# A Notebook on a Mostly Greasy Helical Site

The only aromatic side chain at this site is a phenylalanine. It stands on a short helix beside an alanine and a cysteine, and across from it a longer helix offers small alanines, a valine, a methionine and leucines. Both belong to the target, the HTH cro/C1-type domain-containing protein, whose family is typically DNA-binding. Structures and binding effects here are all computed, plausible perhaps, but never measured.

Target sequence: MSKAKAKTYKSEALAAVHEMIEGLHDAGSIDKRTMREFDEACLAPAPVLAPEEIRAIREAEHVSQPVFARYLNVSKNLVSDWERGAKKPGGPALRLLSIIQRNGLDAVA

Starting binder, a 73-residue minibinder: MKTRSEELKELFEDAKKNNSPDIVEILRLIYILFRSADPDKDREILRKGADKLDSVEDKSKDIAEIIRKILKQ

The aromatic residue is target F38. In the starting model, binder helix 2 brings L29, I32 and L33 to it. Binder helix 3 runs along the longer target helix: I45 packs against M20, G23 and L24, L53 against A13 and A16, and K52 forms a salt bridge with E19. D42 hydrogen-bonds to S29 in the target's loop. Each mutant below is compared with the parent sequence, meaning the best design so far.

## The F38 and A41 patch

The E25A+L29Y+A37S+I67W mutant is predicted to lose much of its affinity for the target. Binder L29 packs on F38 and A41, and I67, on helix 4, packs on M20. A37 only grazes L24, and E25 has no lasting contact. With all four replacements, the model no longer settles on a way to dock the binder, so no new contacts can be read. One inference is that tyrosine's larger, partly polar side chain suits L29's place poorly, but the set cannot be untangled. The parent sequence stays.

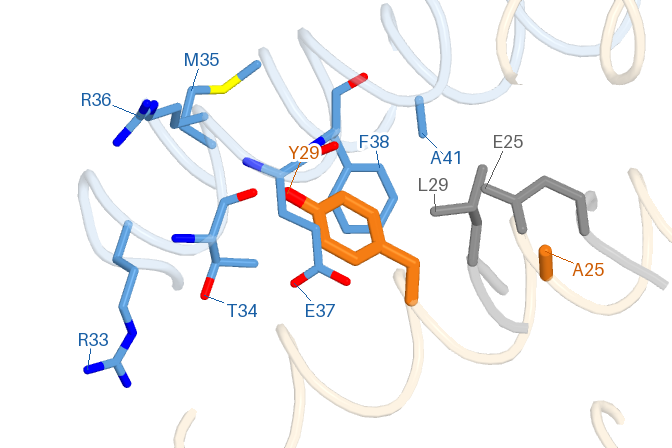
Close-up of L29Y and E25A, laid onto the earlier design's pose, with the old side chains gray, the new ones orange and target residues including E37, F38 and A41 blue. Dashes in these pictures mark polar contacts in a single prediction; the text goes by what most predictions agree on, which may be fewer bonds.

When L29Q+S60T is introduced into the parent sequence, predicted binding declines sharply. L29 again starts on F38 and A41, while S60, on helix 4, lightly touches A13. The docked arrangement is lost. Glutamine's polar amide is probably a poor match for this hydrophobic patch. S60T is a milder change, yet nothing here clears it of blame. The parent sequence is kept.

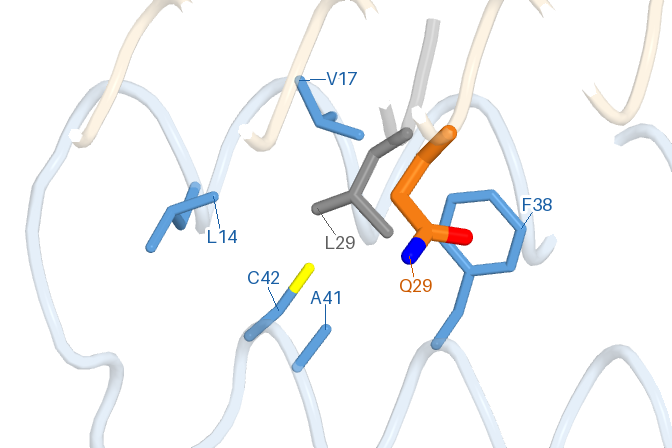
Close-up of L29Q beside target residues L14, V17, F38, A41 and C42.

Per the model, L29H+I45N probably impairs recognition of the target severely. L29 covers F38 and A41; I45, on helix 3, covers M20, G23 and L24. Both replacements put a polar side chain where a hydrophobic one was, which likely costs packing at two places at once. No dependable placement of the mutant emerges, and the parent sequence carries on.

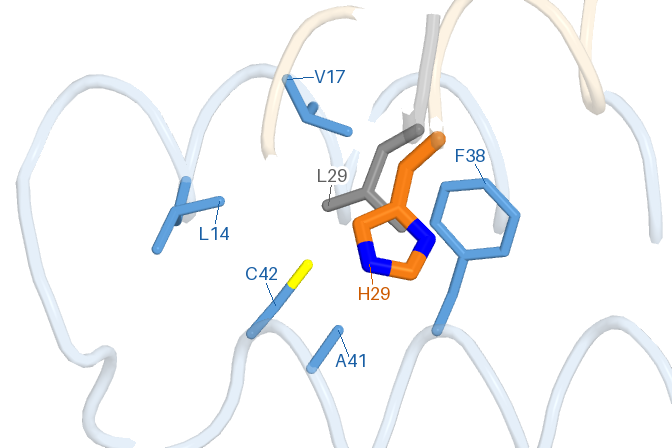
Close-up of L29H beside target residues L14, V17, F38, A41 and C42.

## The A13, A16 and V17 face

With L53F+S60Y in place, the target is predicted to be engaged better than by the parent sequence. L53, late in helix 3, packs on A13 and A16; F53 keeps both and adds V17. S60 merely grazes A13, whereas Y60 packs on it. Elsewhere, I26 gives up L14. Larger aromatic side chains plausibly cover more of this surface, where the target's own side chains are small. The two replacements arrive together, so neither can claim the gain alone. This mutant becomes the new parent sequence.

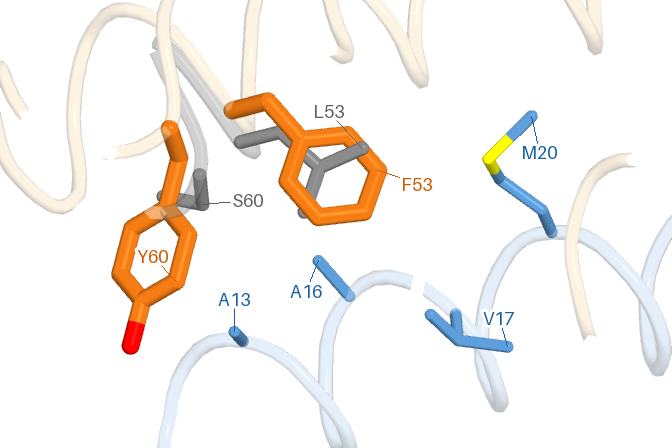
Close-up of L53F and S60Y beside target residues A13, A16, V17 and M20.

I45Q+G49F: predicted binding deteriorates versus the parent sequence. I45 now packs on G23 and L24, but Q45 leaves both for M20. G49, one helical turn further on, has only a faint contact with M20; F49 packs on A16, V17 and M20. Meanwhile F53 loses A16 and V17, and L46 trades L24 for M20. A new salt bridge between binder R28 and target E37 does not rescue the prediction. The bulk of F49 may be competing with F53 for the same surface. The parent sequence is unchanged.

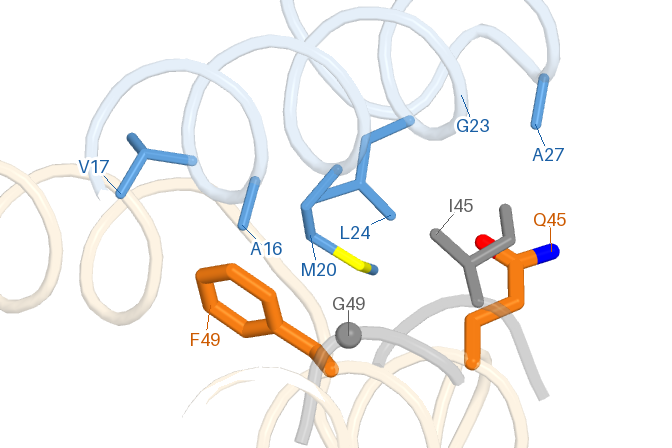
Close-up of I45Q and G49F beside target residues A16, V17, M20, G23, L24 and A27.

## From V17 across to L24

The L29A+I30Y mutant is predicted to lose affinity for the target by a wide margin. In the current parent sequence, L29 packs on V17, F38 and A41, and its neighbour I30 lightly touches V17 and M20. After the double replacement, the model finds no trustworthy docking. Alanine is probably too small to fill the space leucine occupies, though I30Y may share the blame. Neither replacement is carried forward.

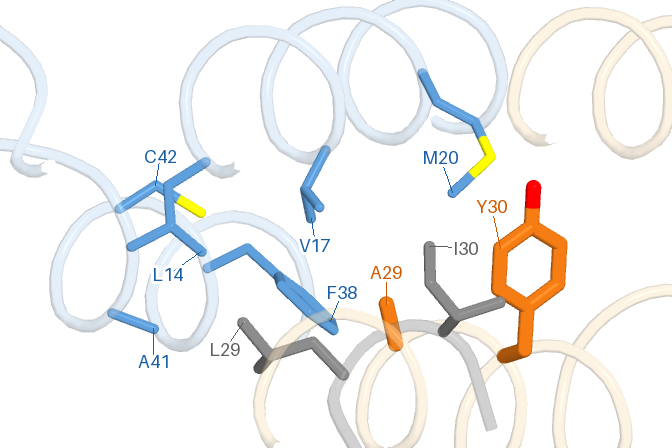
Close-up of L29A and I30Y beside target residues L14, V17, M20, F38, A41 and C42.

When I26R+I45V is introduced into the parent sequence, predicted binding drops steeply. I26, early in helix 2, has light contacts with A13, L14 and V17, and I45 packs on G23 and L24. The modelled complex loses its definition. A likely factor is arginine's charge, placed beside three hydrophobic residues; valine only trims I45 slightly. That reading remains untested, because the two come as a pair. The parent sequence holds its place.

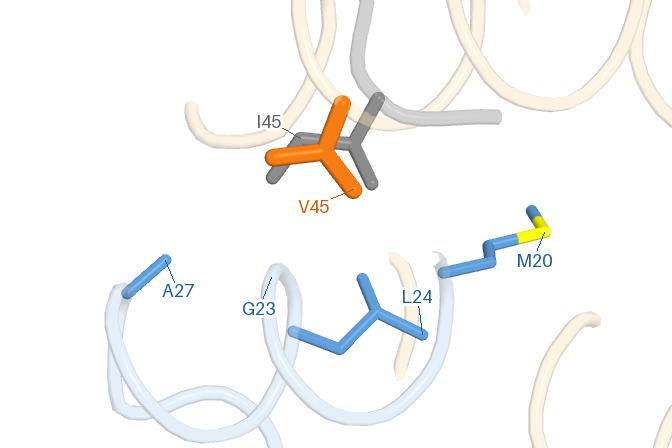
Close-up of I45V beside target residues M20, G23, L24 and A27.

Per the model, L33F+I45F probably impairs recognition of the target badly. The direct contacts hardly show why: F33 keeps L33's partners M20, I21 and L24, and F45 keeps G23 and L24. K52 gains packing on E19 and F53 gains M20, while L46 loses L24 and I67 loses M20. These exchanges do not account for so large a drop. Two bulkier rings may simply be hard to accommodate together. The parent sequence remains as it was.

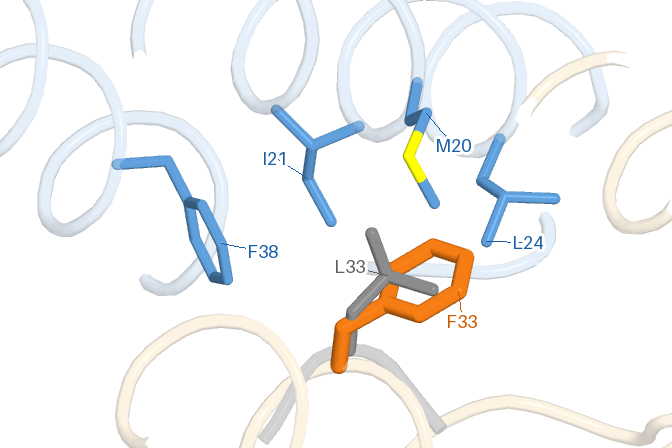
Close-up of L33F beside target residues M20, I21, L24 and F38.

## The A13 and E12 end

With S36H+F53E in place, the target is predicted to be engaged far worse than by the parent sequence. F53 packs on A13, A16 and V17; S36, at the end of helix 2, just reaches S29 and I30. The mutant has no reliably modelled interface. Glutamate brings a negative charge to a hydrophobic surface, a probable reason for the loss, although S36H is not tested separately. Both replacements are set aside.

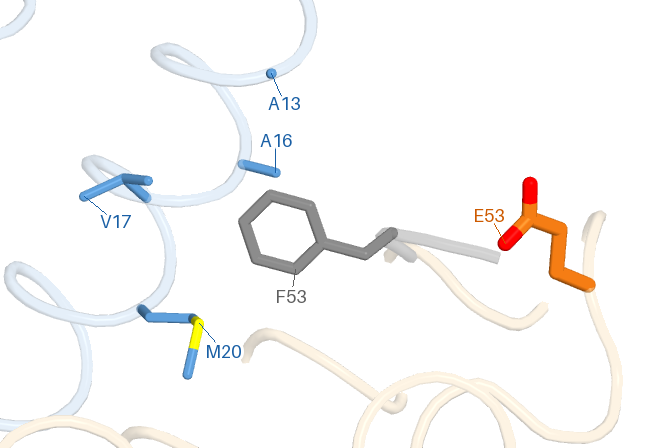
Close-up of F53E, laid onto the earlier design's pose, beside target residues A13, A16, V17 and M20.

L33N+F53Y+V56A+I67T: predicted binding deteriorates greatly versus the parent sequence. Four working positions change at once. L33 packs on M20, I21 and L24, F53 on A13, A16 and V17, V56 on E12, and I67 on M20. None of these contacts can be confirmed in the mutant, whose docking is unresolved. The replacements are all smaller or more polar than what they replace, so a general loss of hydrophobic packing is likely. How much each contributes is unknown, and the parent sequence stays in use.

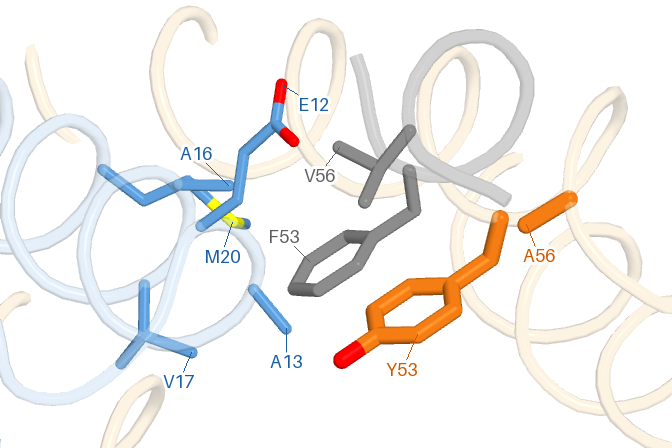
Close-up of F53Y and V56A, laid onto the earlier design's pose, beside target residues E12, A13, A16, V17 and M20.

## The A16 and E19 edge

The A37Y+K52H mutant is predicted to lose affinity for the target. A37, in the loop after helix 2, has a slight contact with L24, and Y37 has no lasting one. K52 packs on A16 and forms a salt bridge with E19; H52 still packs on A16 but has a hydrogen bond to E19 instead. K41 gains packing on S29, and L46 and F53 both gain M20, without reversing the predicted decline. Histidine, less reliably charged than lysine, may be a weaker partner for glutamate. The parent sequence is retained.

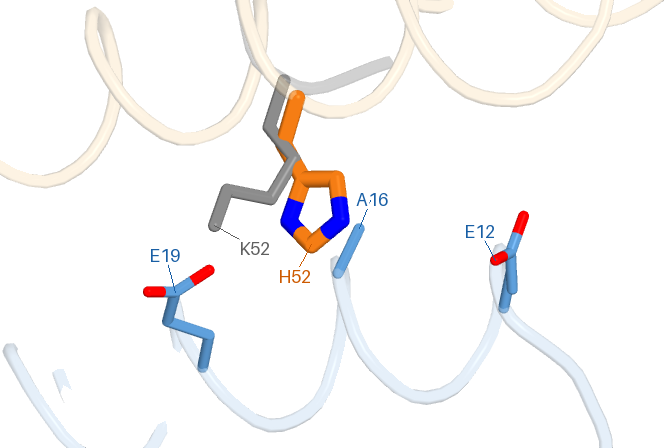
Close-up of K52H beside target residues E12, A16 and E19.

## M20 and its surroundings

When D22E+L33M is introduced into the parent sequence, predicted binding improves. L33 packs on M20, I21 and L24; M33 keeps all three and adds V17 and F38. D22, near the start of helix 2, has no steady partner, while E22 makes a marginal contact with S11. Around them, R28 gains a salt bridge with E37, I30 and I45 gain M20, and I67 loses M20. Methionine's long, flexible side chain plausibly lets it reach more hydrophobic neighbours. Both replacements enter the new parent sequence, their separate shares unknown.

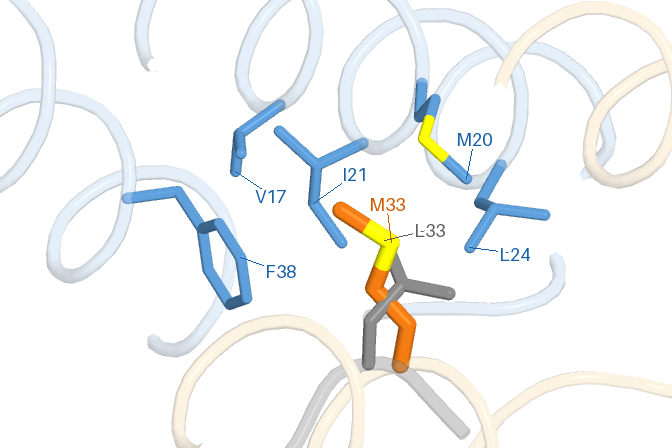
Close-up of L33M beside target residues V17, M20, I21, L24 and F38.

Per the model, D58E+I63V probably leaves recognition of the target intact. Both residues lie on helix 4, and neither has a steady target contact before or after replacement. Each swap also preserves the basic character of the side chain: acidic at 58, hydrophobic at 63. With no interface contact to disturb, little change is expected. The parent sequence is kept.

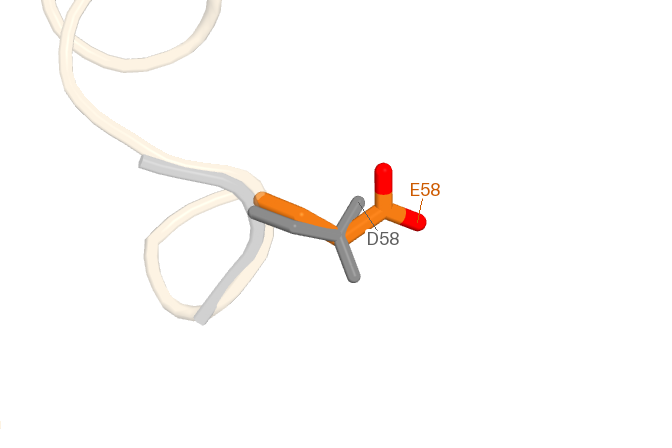
Close-up of D58E, with no target residue close enough to be drawn.

With R28H+G49Y in place, the target is predicted to be engaged far worse than by the parent sequence. H28 loses R28's salt bridge with E37. Y49 packs on E19 and M20, where G49 barely met M20, but I30 loses M20 and M33 loses V17 and F38. A bulky tyrosine in glycine's place may disturb the neighbouring packing, as would fit these losses. The missing salt bridge could matter too. The parent sequence continues.

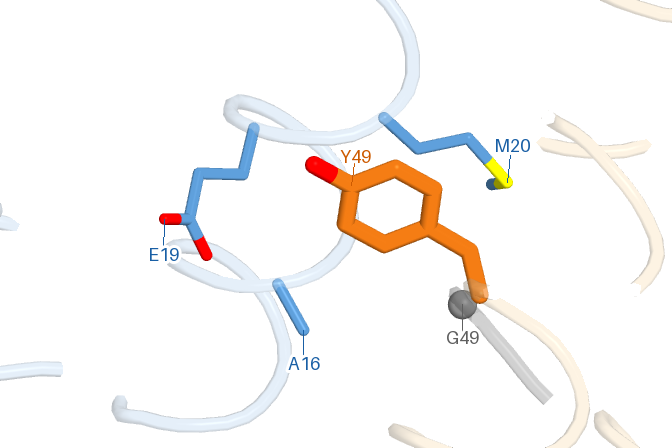
Close-up of G49Y beside target residues A16, E19 and M20.

## The L24, S29 and I30 end

E22G+L46E: predicted binding deteriorates greatly versus the parent sequence. L46, on helix 3, packs on L24, and E22 makes its marginal contact with S11. The mutant yields no settled complex. Putting a charged glutamate against L24 is a likely cost, but E22G changes at the same time and could also contribute. Neither is adopted.

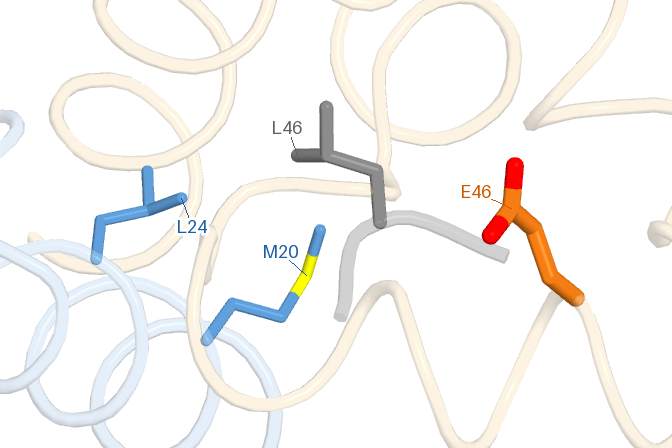
Close-up of L46E, laid onto the earlier design's pose, beside target residues M20 and L24.

The S36K+A37V+D42H+V56L mutant is predicted to gain affinity for the target. K36 packs on I30 and T34, where S36 only skims S29 and I30. V37 packs on L24 and I30, replacing A37's faint touch on S29. At the start of helix 3, H42 keeps D42's packing on L24 and hydrogen bond to S29, and adds packing on S29. L56 keeps E12 and adds A13. There are costs: M33 loses V17, K52 loses its salt bridge with E19, and K41 loses a hydrogen bond to the backbone of A27. On balance, the larger side chains probably cover more of the target. All four replacements join the parent sequence, with the credit undivided.

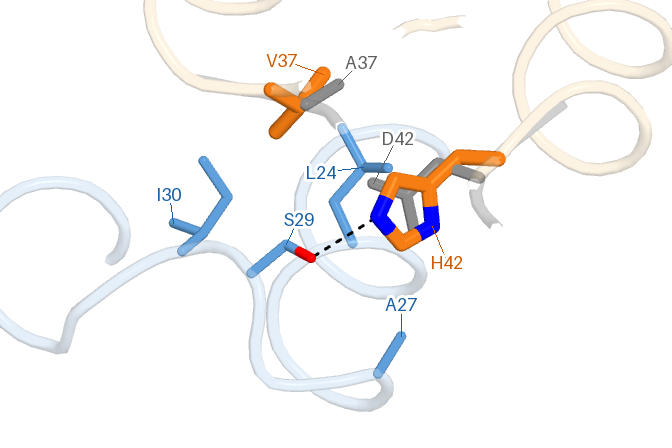
Close-up of D42H and A37V beside target residues L24, A27, S29 and I30.

When H42I+I45M is introduced into the parent sequence, predicted binding declines sharply. I42 still packs on L24 but loses both the packing on S29 and the hydrogen bond to it. M45 keeps M20 and L24 but loses G23, and I30 loses M20. Isoleucine's side chain cannot hydrogen-bond, which plausibly leaves S29 poorly served. I45M may add to the damage. The parent sequence is left unchanged.

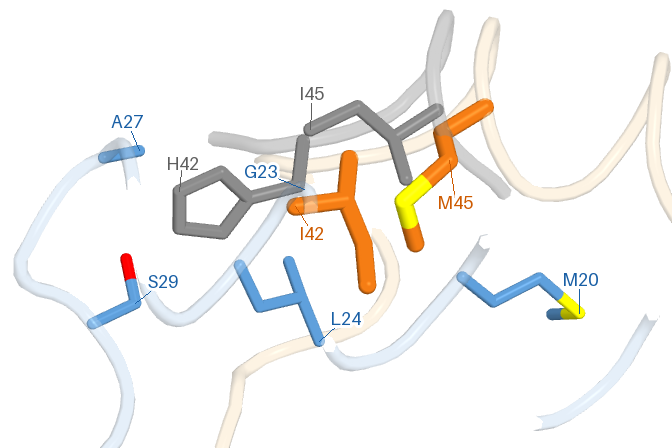
Close-up of I45M and H42I beside target residues M20, G23, L24, A27 and S29.

The overall best is therefore the S36K+A37V+D42H+V56L mutant, which also carries L53F, S60Y, D22E and L33M. It is predicted to bind far better than the starting design.

Final binder: MKTRSEELKELFEDAKKNNSPEIVEILRLIYIMFRKVDPDKHREILRKGADKFDSLEDKYKDIAEIIRKILKQ

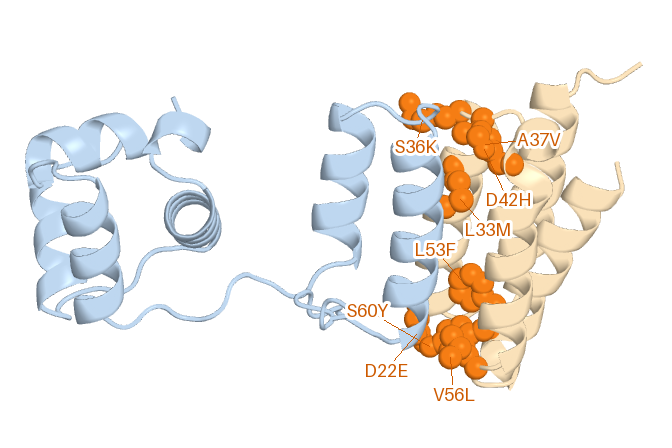
The whole final complex, with the target pale blue, the binder pale orange and the side chains that differ from the start shown as orange spheres.

## What this target wants from a binder

The predictions favor a continuous hydrophobic surface on binder helices 2 and 3. Leucine at 29 is the steadiest choice for V17, F38 and A41: tyrosine, glutamine, histidine and alanine all appear in mutants with large predicted losses, though always alongside other replacements. Isoleucine at 45 looks similarly well suited to M20, G23 and L24, since asparagine, glutamine, valine, phenylalanine and methionine all accompany declines.

At 33, methionine is favored over leucine, with phenylalanine and asparagine both found in losing combinations. At 53, phenylalanine suits A13, A16 and V17; glutamate and tyrosine do not fare well in the mutants tried. Leucine at 56 and tyrosine at 60 extend the cover over A13, each backed by a single winning combination.

Near the loop, the predictions favor a side chain at 42 that can both pack on L24 and hydrogen-bond to S29, as histidine does. Lysine at 36 and valine at 37 add contacts around I30. The salt bridge from K52 to E19 seems helpful at most, because the best design lacks it.

What to avoid is charge or strong polarity facing the hydrophobic patches, and large aromatics at 49, where phenylalanine and tyrosine both gain contacts in mutants that are still predicted to bind worse. More contacts alone are not enough; a new side chain also has to leave its neighbours' packing in place.